The starting design was a 116-residue nanobody modelled against a polyhydroxyalkanoic acid system protein (PHA_gran_rgn) from Aeoliella, possibly a single domain of it. It sat across a largely helical surface, held mainly by CDR2, CDR3 and neighboring framework residues. All structures and effects on binding described here come from calculation rather than experiment.

Target sequence: MPQFNVSVPHYTTKEEASTKIRYLLEGISAKYSDKIKNLEQTFDGDRMQFSFKTLGMNVTGEGLVDDEYVTVKGNIPIAAMMFKGQIESTIKDSLVRLLKPPKA

Starting nanobody, numbered sequentially rather than by an antibody scheme: EVQLVESGGGLVQAGGSLRLSCAASGSTFSLYGVGWYRQAPGKQRVVVASILTTGTPFYSNSVKGRFTISRDNAKNTVYLQMNSLKPEDTAVYYCWLMNSDYTAYWGQGTQVTVSS

Computed backbone of the complex, before any changes:
Amino acid sequence: MPQFNVSVPHYTTKEEASTKIRYLLEGISAKYSDKIKNLEQTFDGDRMQFSFKTLGMNVTGEGLVDDEYVTVKGNIPIAAMMFKGQIESTIKDSLVRLLKPPKA
Amino acid sequence: EVQLVESGGGLVQAGGSLRLSCAASGSTFSLYGVGWYRQAPGKQRVVVASILTTGTPFYSNSVKGRFTISRDNAKNTVYLQMNSLKPEDTAVYYCWLMNSDYTAYWGQGTQVTVSS
Repeated sequence: MPQFNVSVPHYTTKEEASTKIRYLLEGISAKYSDKIKNLEQTFDGDRMQFSFKTLGMNVTGEGLVDDEYVTVKGNIPIAAMMFKGQIESTIKDSLVRLLKPPKA
Repeated sequence: EVQLVESGGGLVQAGGSLRLSCAASGSTFSLYGVGWYRQAPGKQRVVVASILTTGTPFYSNSVKGRFTISRDNAKNTVYLQMNSLKPEDTAVYYCWLMNSDYTAYWGQGTQVTVSS
């Protein structure tokens, strides 16, 4: 099964990083609203599960937070495999921005 | 620029209630993340509650069942209803807001003091 997997350090507490990751896909979905449809998310502690449709194809995955890293991973339909690099770059850039400390 | 103003803090007896408000002003009006943190004297600021744009709330274990977060997007305001207050809830409470670019901002803080 084709997969994507992105991990970034969060430099904070697990609870703080878990709070922030809940907003990851709302932000991505808003930015790419013409391409991302049917976003659904479920949350269980330091985990989230998600699904959405893009270009007529279903993408599924999960977000995980441990003491050091935030990890977002999931499955790409074979037909979308050529976009794996773009998907991973988008997730990584969004996580880096999301995990920046708040401004005063 | 985004400006945040908290209100509703004060001194209350244990078992009492307070309602905090946080009003946002400025040019950021696709607010994606809103929530409340608190900082007790000598401790780090920790999350209390947050709420998604969909209205789904999240609470720390220490406040579940006692606190309720809500948002009024028309007024750019987030609320924290605090019931059954305990002395350990004594802290400065800060709202935070996060826009669609993931830039987050703090409010100035409002003191909540719960006497036994």

The binder's CDR2 lay against target R22, Y23 and E26 on one helix and F43 on a strand. CDR3 reached from target Y23 to a second helix bearing S94, R97 and L98, while the framework met target E15 and E16. Each design was made from the current lead, initially this nanobody, and all swaps refer to binder positions.

The first design was L52M+M98F. L52 in CDR2 had rested on target R22, Y23, E26 and F43, and M98 in CDR3 on target Y23 and L98. Predicted binding was weaker. F98 kept its partners and added target K20, but M52 lost R22 and Y23, and binder V47 left target E15. Flexible methionine may have filled the site less well than branched leucine, although the swaps were not separated.

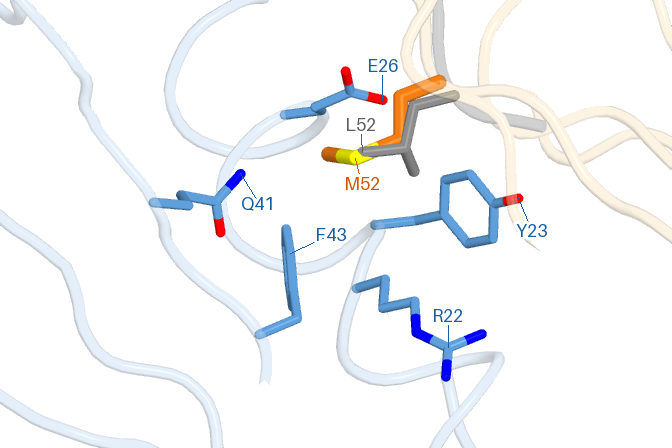
L52M beside target R22, Y23, E26, Q41 and F43, with the old side chain gray, the new one orange and target residues blue. Dashes in these pictures mark polar contacts in a single prediction; the discussion ignores those that don't recur across predictions.

F58M+Y105R replaced a CDR2 ring lying against target R22 and F43 and a CDR3 ring touching target K103. The pair was predicted to destabilize the complex greatly, and no reliable pose emerged. Losing aromatic packing at 58 or placing arginine near a lysine could each have contributed.

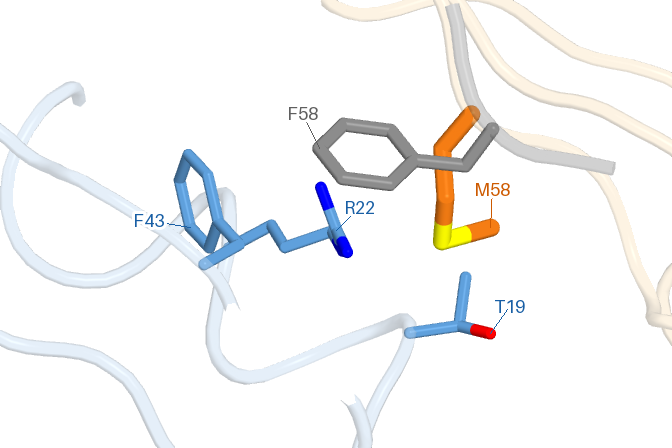
F58M with target T19, R22 and F43.

L52F changed only the leucine nestled among target R22, Y23, E26 and F43. It came out far behind in the prediction, with no dependable placement on the target. Phenylalanine is also hydrophobic, so its larger, rigid ring was the likelier problem.

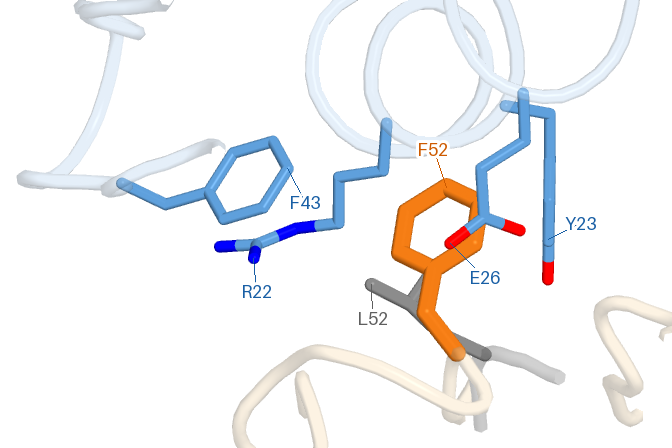
L52F among target R22, Y23, E26 and F43.

In T54R+F58E, the CDR2 threonine had only grazed target E26, while F58 had covered target R22 and F43. Predicted binding was much weaker and the pose uncertain. Both new charges could in principle have paired with opposite ones on the target, but that apparently did not make up for the lost ring.

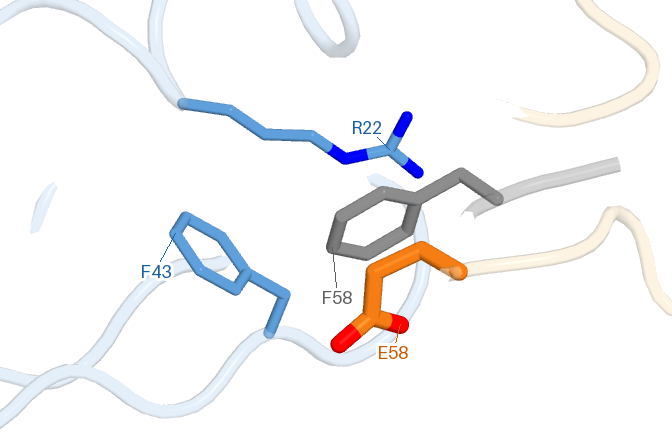
F58E with target R22 and F43.

F58D put a short acid in place of the same ring on target R22 and F43. This swap was predicted to destabilize the complex severely, leaving no trustworthy pose. The position seemed to need a broad surface against the arginine and phenylalanine more than a complementary charge.

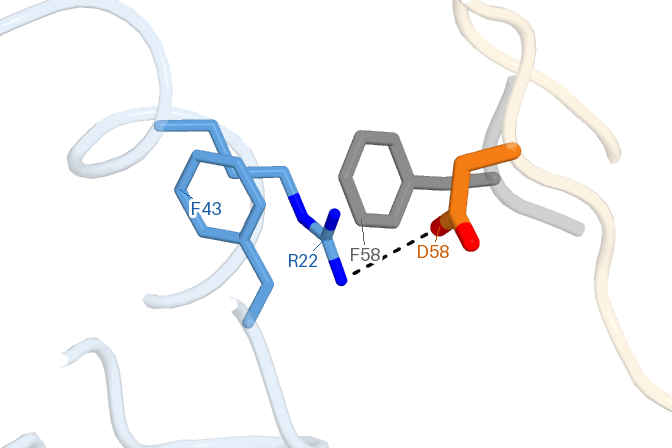
F58D with target R22 and F43.

S50N+W96F altered a CDR2 serine at the margin of target T19, R22 and Y23 and a CDR3 tryptophan resting on Y23. Predicted binding was essentially unchanged, and the lead stayed. N50 hydrogen-bonded to R22 and Y23, and F96 still lay on Y23, but that tyrosine lost its bonds to the backbone of binder V34 and I51. Gains and losses may have cancelled.

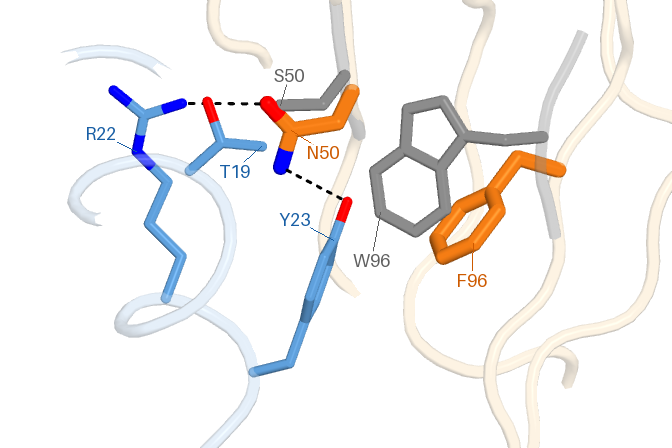
S50N and W96F with target T19, R22 and Y23.

L31I changed a CDR1 residue that had no persistent contact with the target. It came out level with the current lead in the prediction and was not kept. I31 made no lasting contact either, which probably explained the indifference despite small shifts elsewhere.

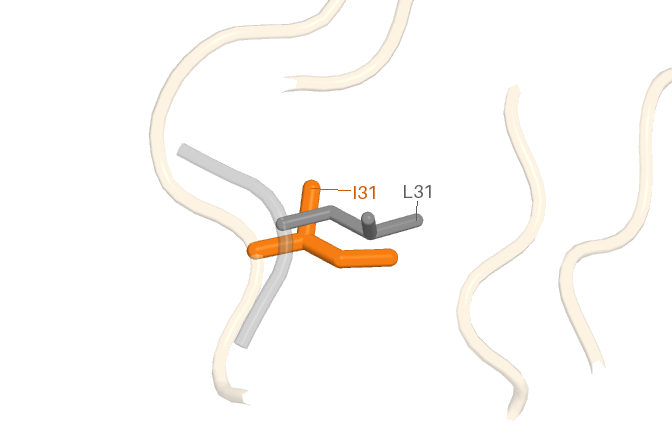
L31I, with no target residue near enough to be drawn.

M98E+Y102G changed CDR3 at M98, which had touched target Y23 and L98, and at Y102. That tyrosine had packed against target L24, G27, S94, R97 and L98 and hydrogen-bonded to the backbone of L24 and I28. The design fell far behind in the prediction and could not be placed reliably. Both a charge on a hydrophobic patch and the removal of a large side chain were plausible causes.

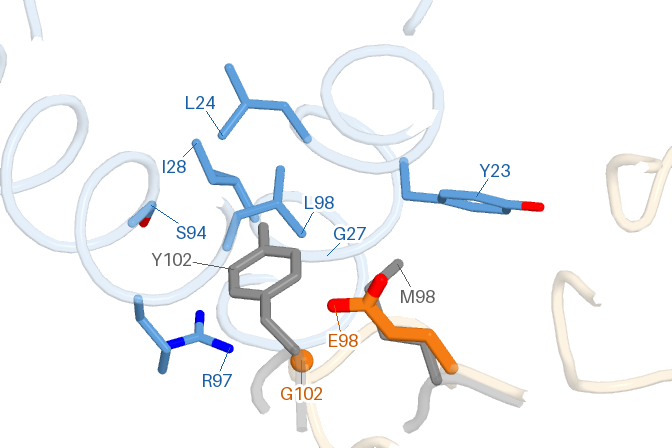
M98E and Y102G with target Y23, L24, G27, I28, S94, R97 and L98.

Y102G was then made alone, removing the side chain that had bridged the two target helices. Again predicted binding was much weaker, with no credible pose. This swap was therefore sufficient for a large loss, probably because the tyrosine served as an anchor, and the effect of M98E remained unknown.

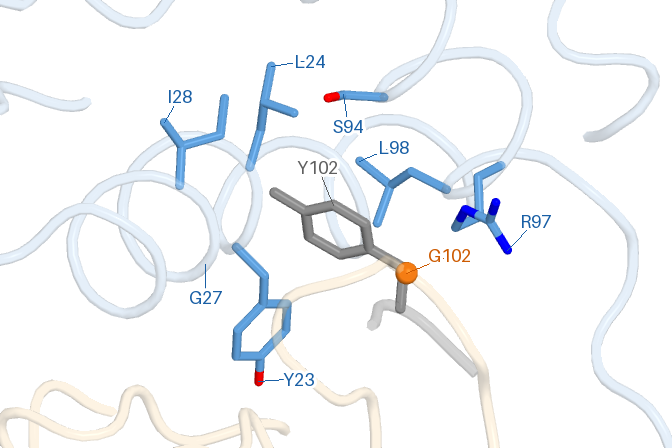
Y102G with target Y23, L24, G27, I28, S94, R97 and L98.

T53D+T54K modified the CDR2 residues beside target E26, to which T53 had hydrogen-bonded and which T54 had merely brushed. The swaps were predicted to destabilize the complex markedly, and the pose was unresolved. Aspartate would replace a hydrogen-bond donor with a charge that repels glutamate, though the lysine may have shared responsibility.

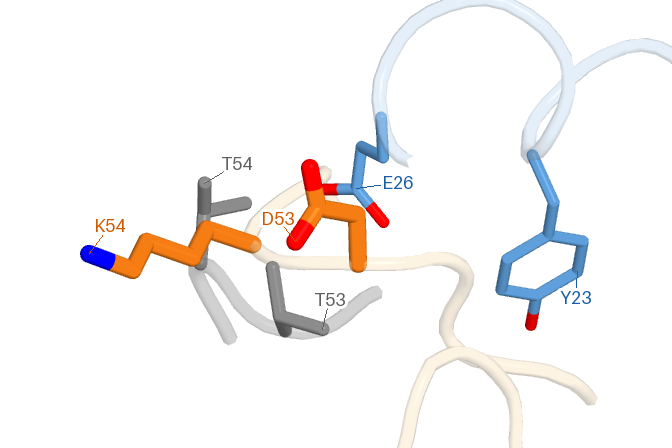
T53D and T54K laid onto the earlier design's pose, with target Y23 and E26.

T53K+Y102V replaced both the threonine bonded to target E26 and the tyrosine between the helices. In the prediction it finished far behind, without a convincing pose. Valine, like glycine, lacks the reach and hydroxyl of tyrosine, which could account for the result, so little was learned about lysine at 53.

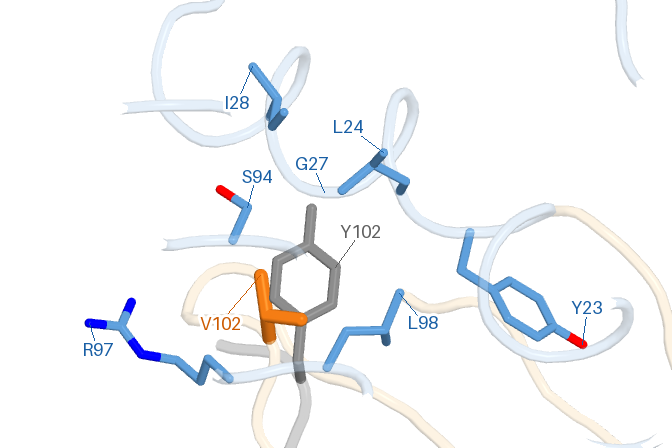
Y102V with target Y23, L24, G27, I28, S94, R97 and L98.

W96N exchanged the tryptophan on target Y23 for a small polar residue. Predicted binding was far weaker, and no pose could be trusted. Since phenylalanine had been tolerated here alongside S50N, the position appeared to need a ring or similar hydrophobic bulk.

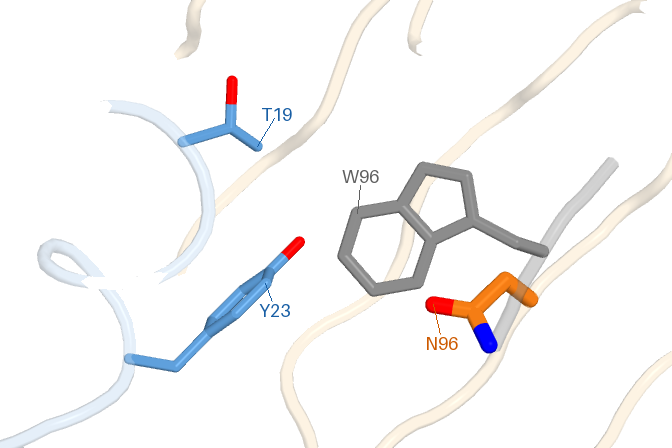
W96N with target T19 and Y23.

Y32F removed the hydroxyl from a CDR1 tyrosine that had leaned on target A30. It made little difference to predicted binding and was not adopted. F32 had no steady partner, suggesting that the A30 contact from this position was dispensable.

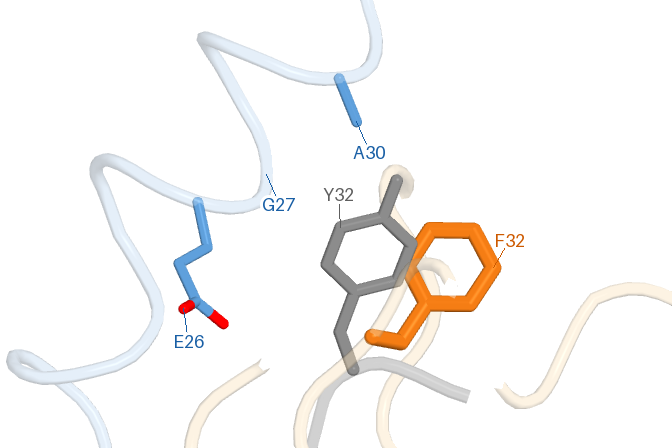
Y32F near target E26, G27 and A30.

Y32F+F58N combined that swap, at the residue touching target A30, with an amide in place of the ring on target R22 and F43. The design came out behind in the prediction. N58 hydrogen-bonded to target T19 and R22 but no longer reached F43. Because Y32F alone had been neutral, F58N was the likely cause, its polar bonds apparently a poor trade for aromatic packing.

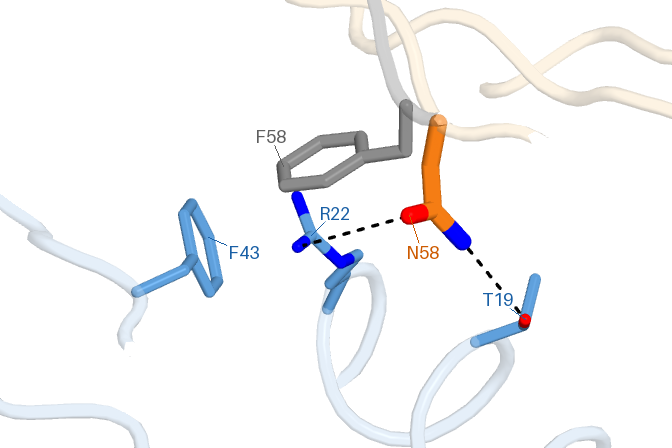
F58N with target T19, R22 and F43.

S50H enlarged the serine that had only skirted target T19, R22 and Y23. The swap was predicted to stabilize the complex substantially, and this design became the current lead. H50 hydrogen-bonded to R22 and Y23 and packed against T19 and Y23, while the backbone of binder V34 and I51 gave up its bonds to Y23. Asparagine had bonded to the same residues without a net gain, so the ring's fuller fit, extending to T19, may have mattered, although W96F clouded that comparison.

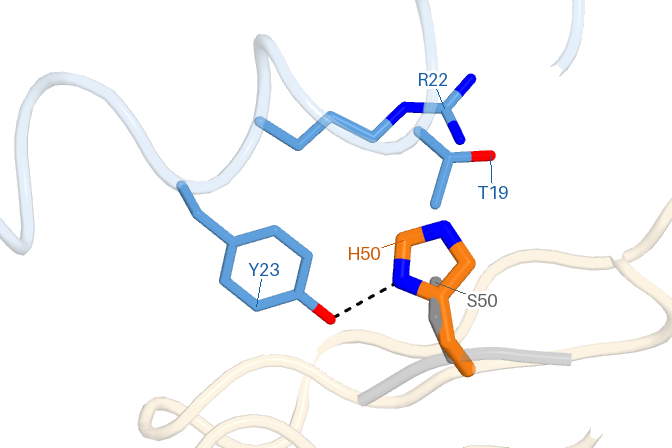
S50H with target T19, R22 and Y23.

I51V+S100N was built on the S50H lead, in which I51 of CDR2 lightly touched target Y23 and S100 of CDR3 skimmed target G27 and A30. Predicted binding was stronger, and both swaps were kept. V51 remained marginal, whereas N100 settled against A30; binder M98 lost a contact with target K20 that had appeared with S50H. The longer side chain at 100 may have helped, but neither swap was tested alone.

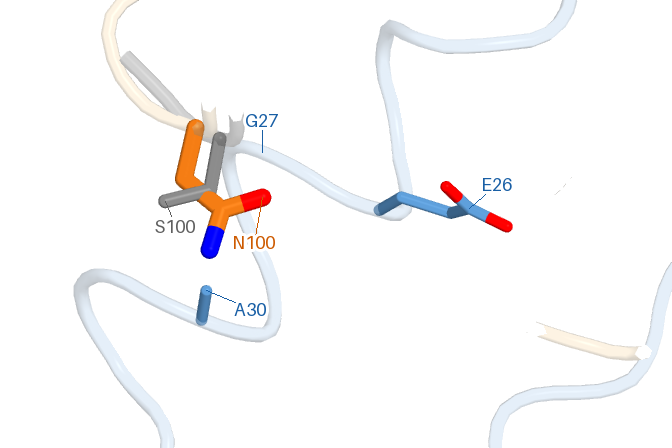
S100N with target E26, G27 and A30.

The best design overall, S50H+I51V+S100N, came out far ahead of the start in the prediction and had a confidently modelled interface.

Final sequence: EVQLVESGGGLVQAGGSLRLSCAASGSTFSLYGVGWYRQAPGKQRVVVAHVLTTGTPFYSNSVKGRFTISRDNAKNTVYLQMNSLKPEDTAVYYCWLMNNDYTAYWGQGTQVTVSS

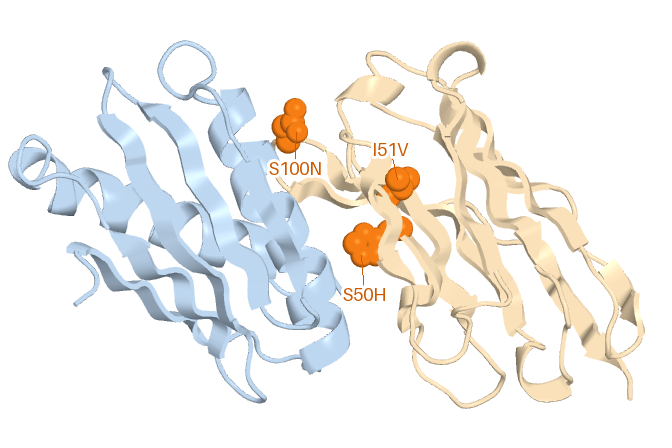
The final complex, with the target pale blue, the binder pale orange and side chains that differ from the start as orange spheres.

For this target, the predictions favored a binder that surrounded target R22 and Y23 with well-fitting side chains: histidine at 50 for both packing and hydrogen bonds, leucine at 52, phenylalanine at 58 to reach target F43, and an aromatic residue at 96. They also favored tyrosine at 102, spanning the helices and bonding to the target backbone. The best design retained T53 against target E26, M98 against target Y23 and L98, and framework Y37 and V47 against target E16 and E15, although none was varied alone. Asparagine at 100, with valine at 51, was favored at the edge, and conservative swaps at 31 and 32 mattered little. The predictions argued against a bulky ring at 52, small residues at 96 or 102, and trading the ring at 58 for a polar or acidic group, even with a target arginine close by.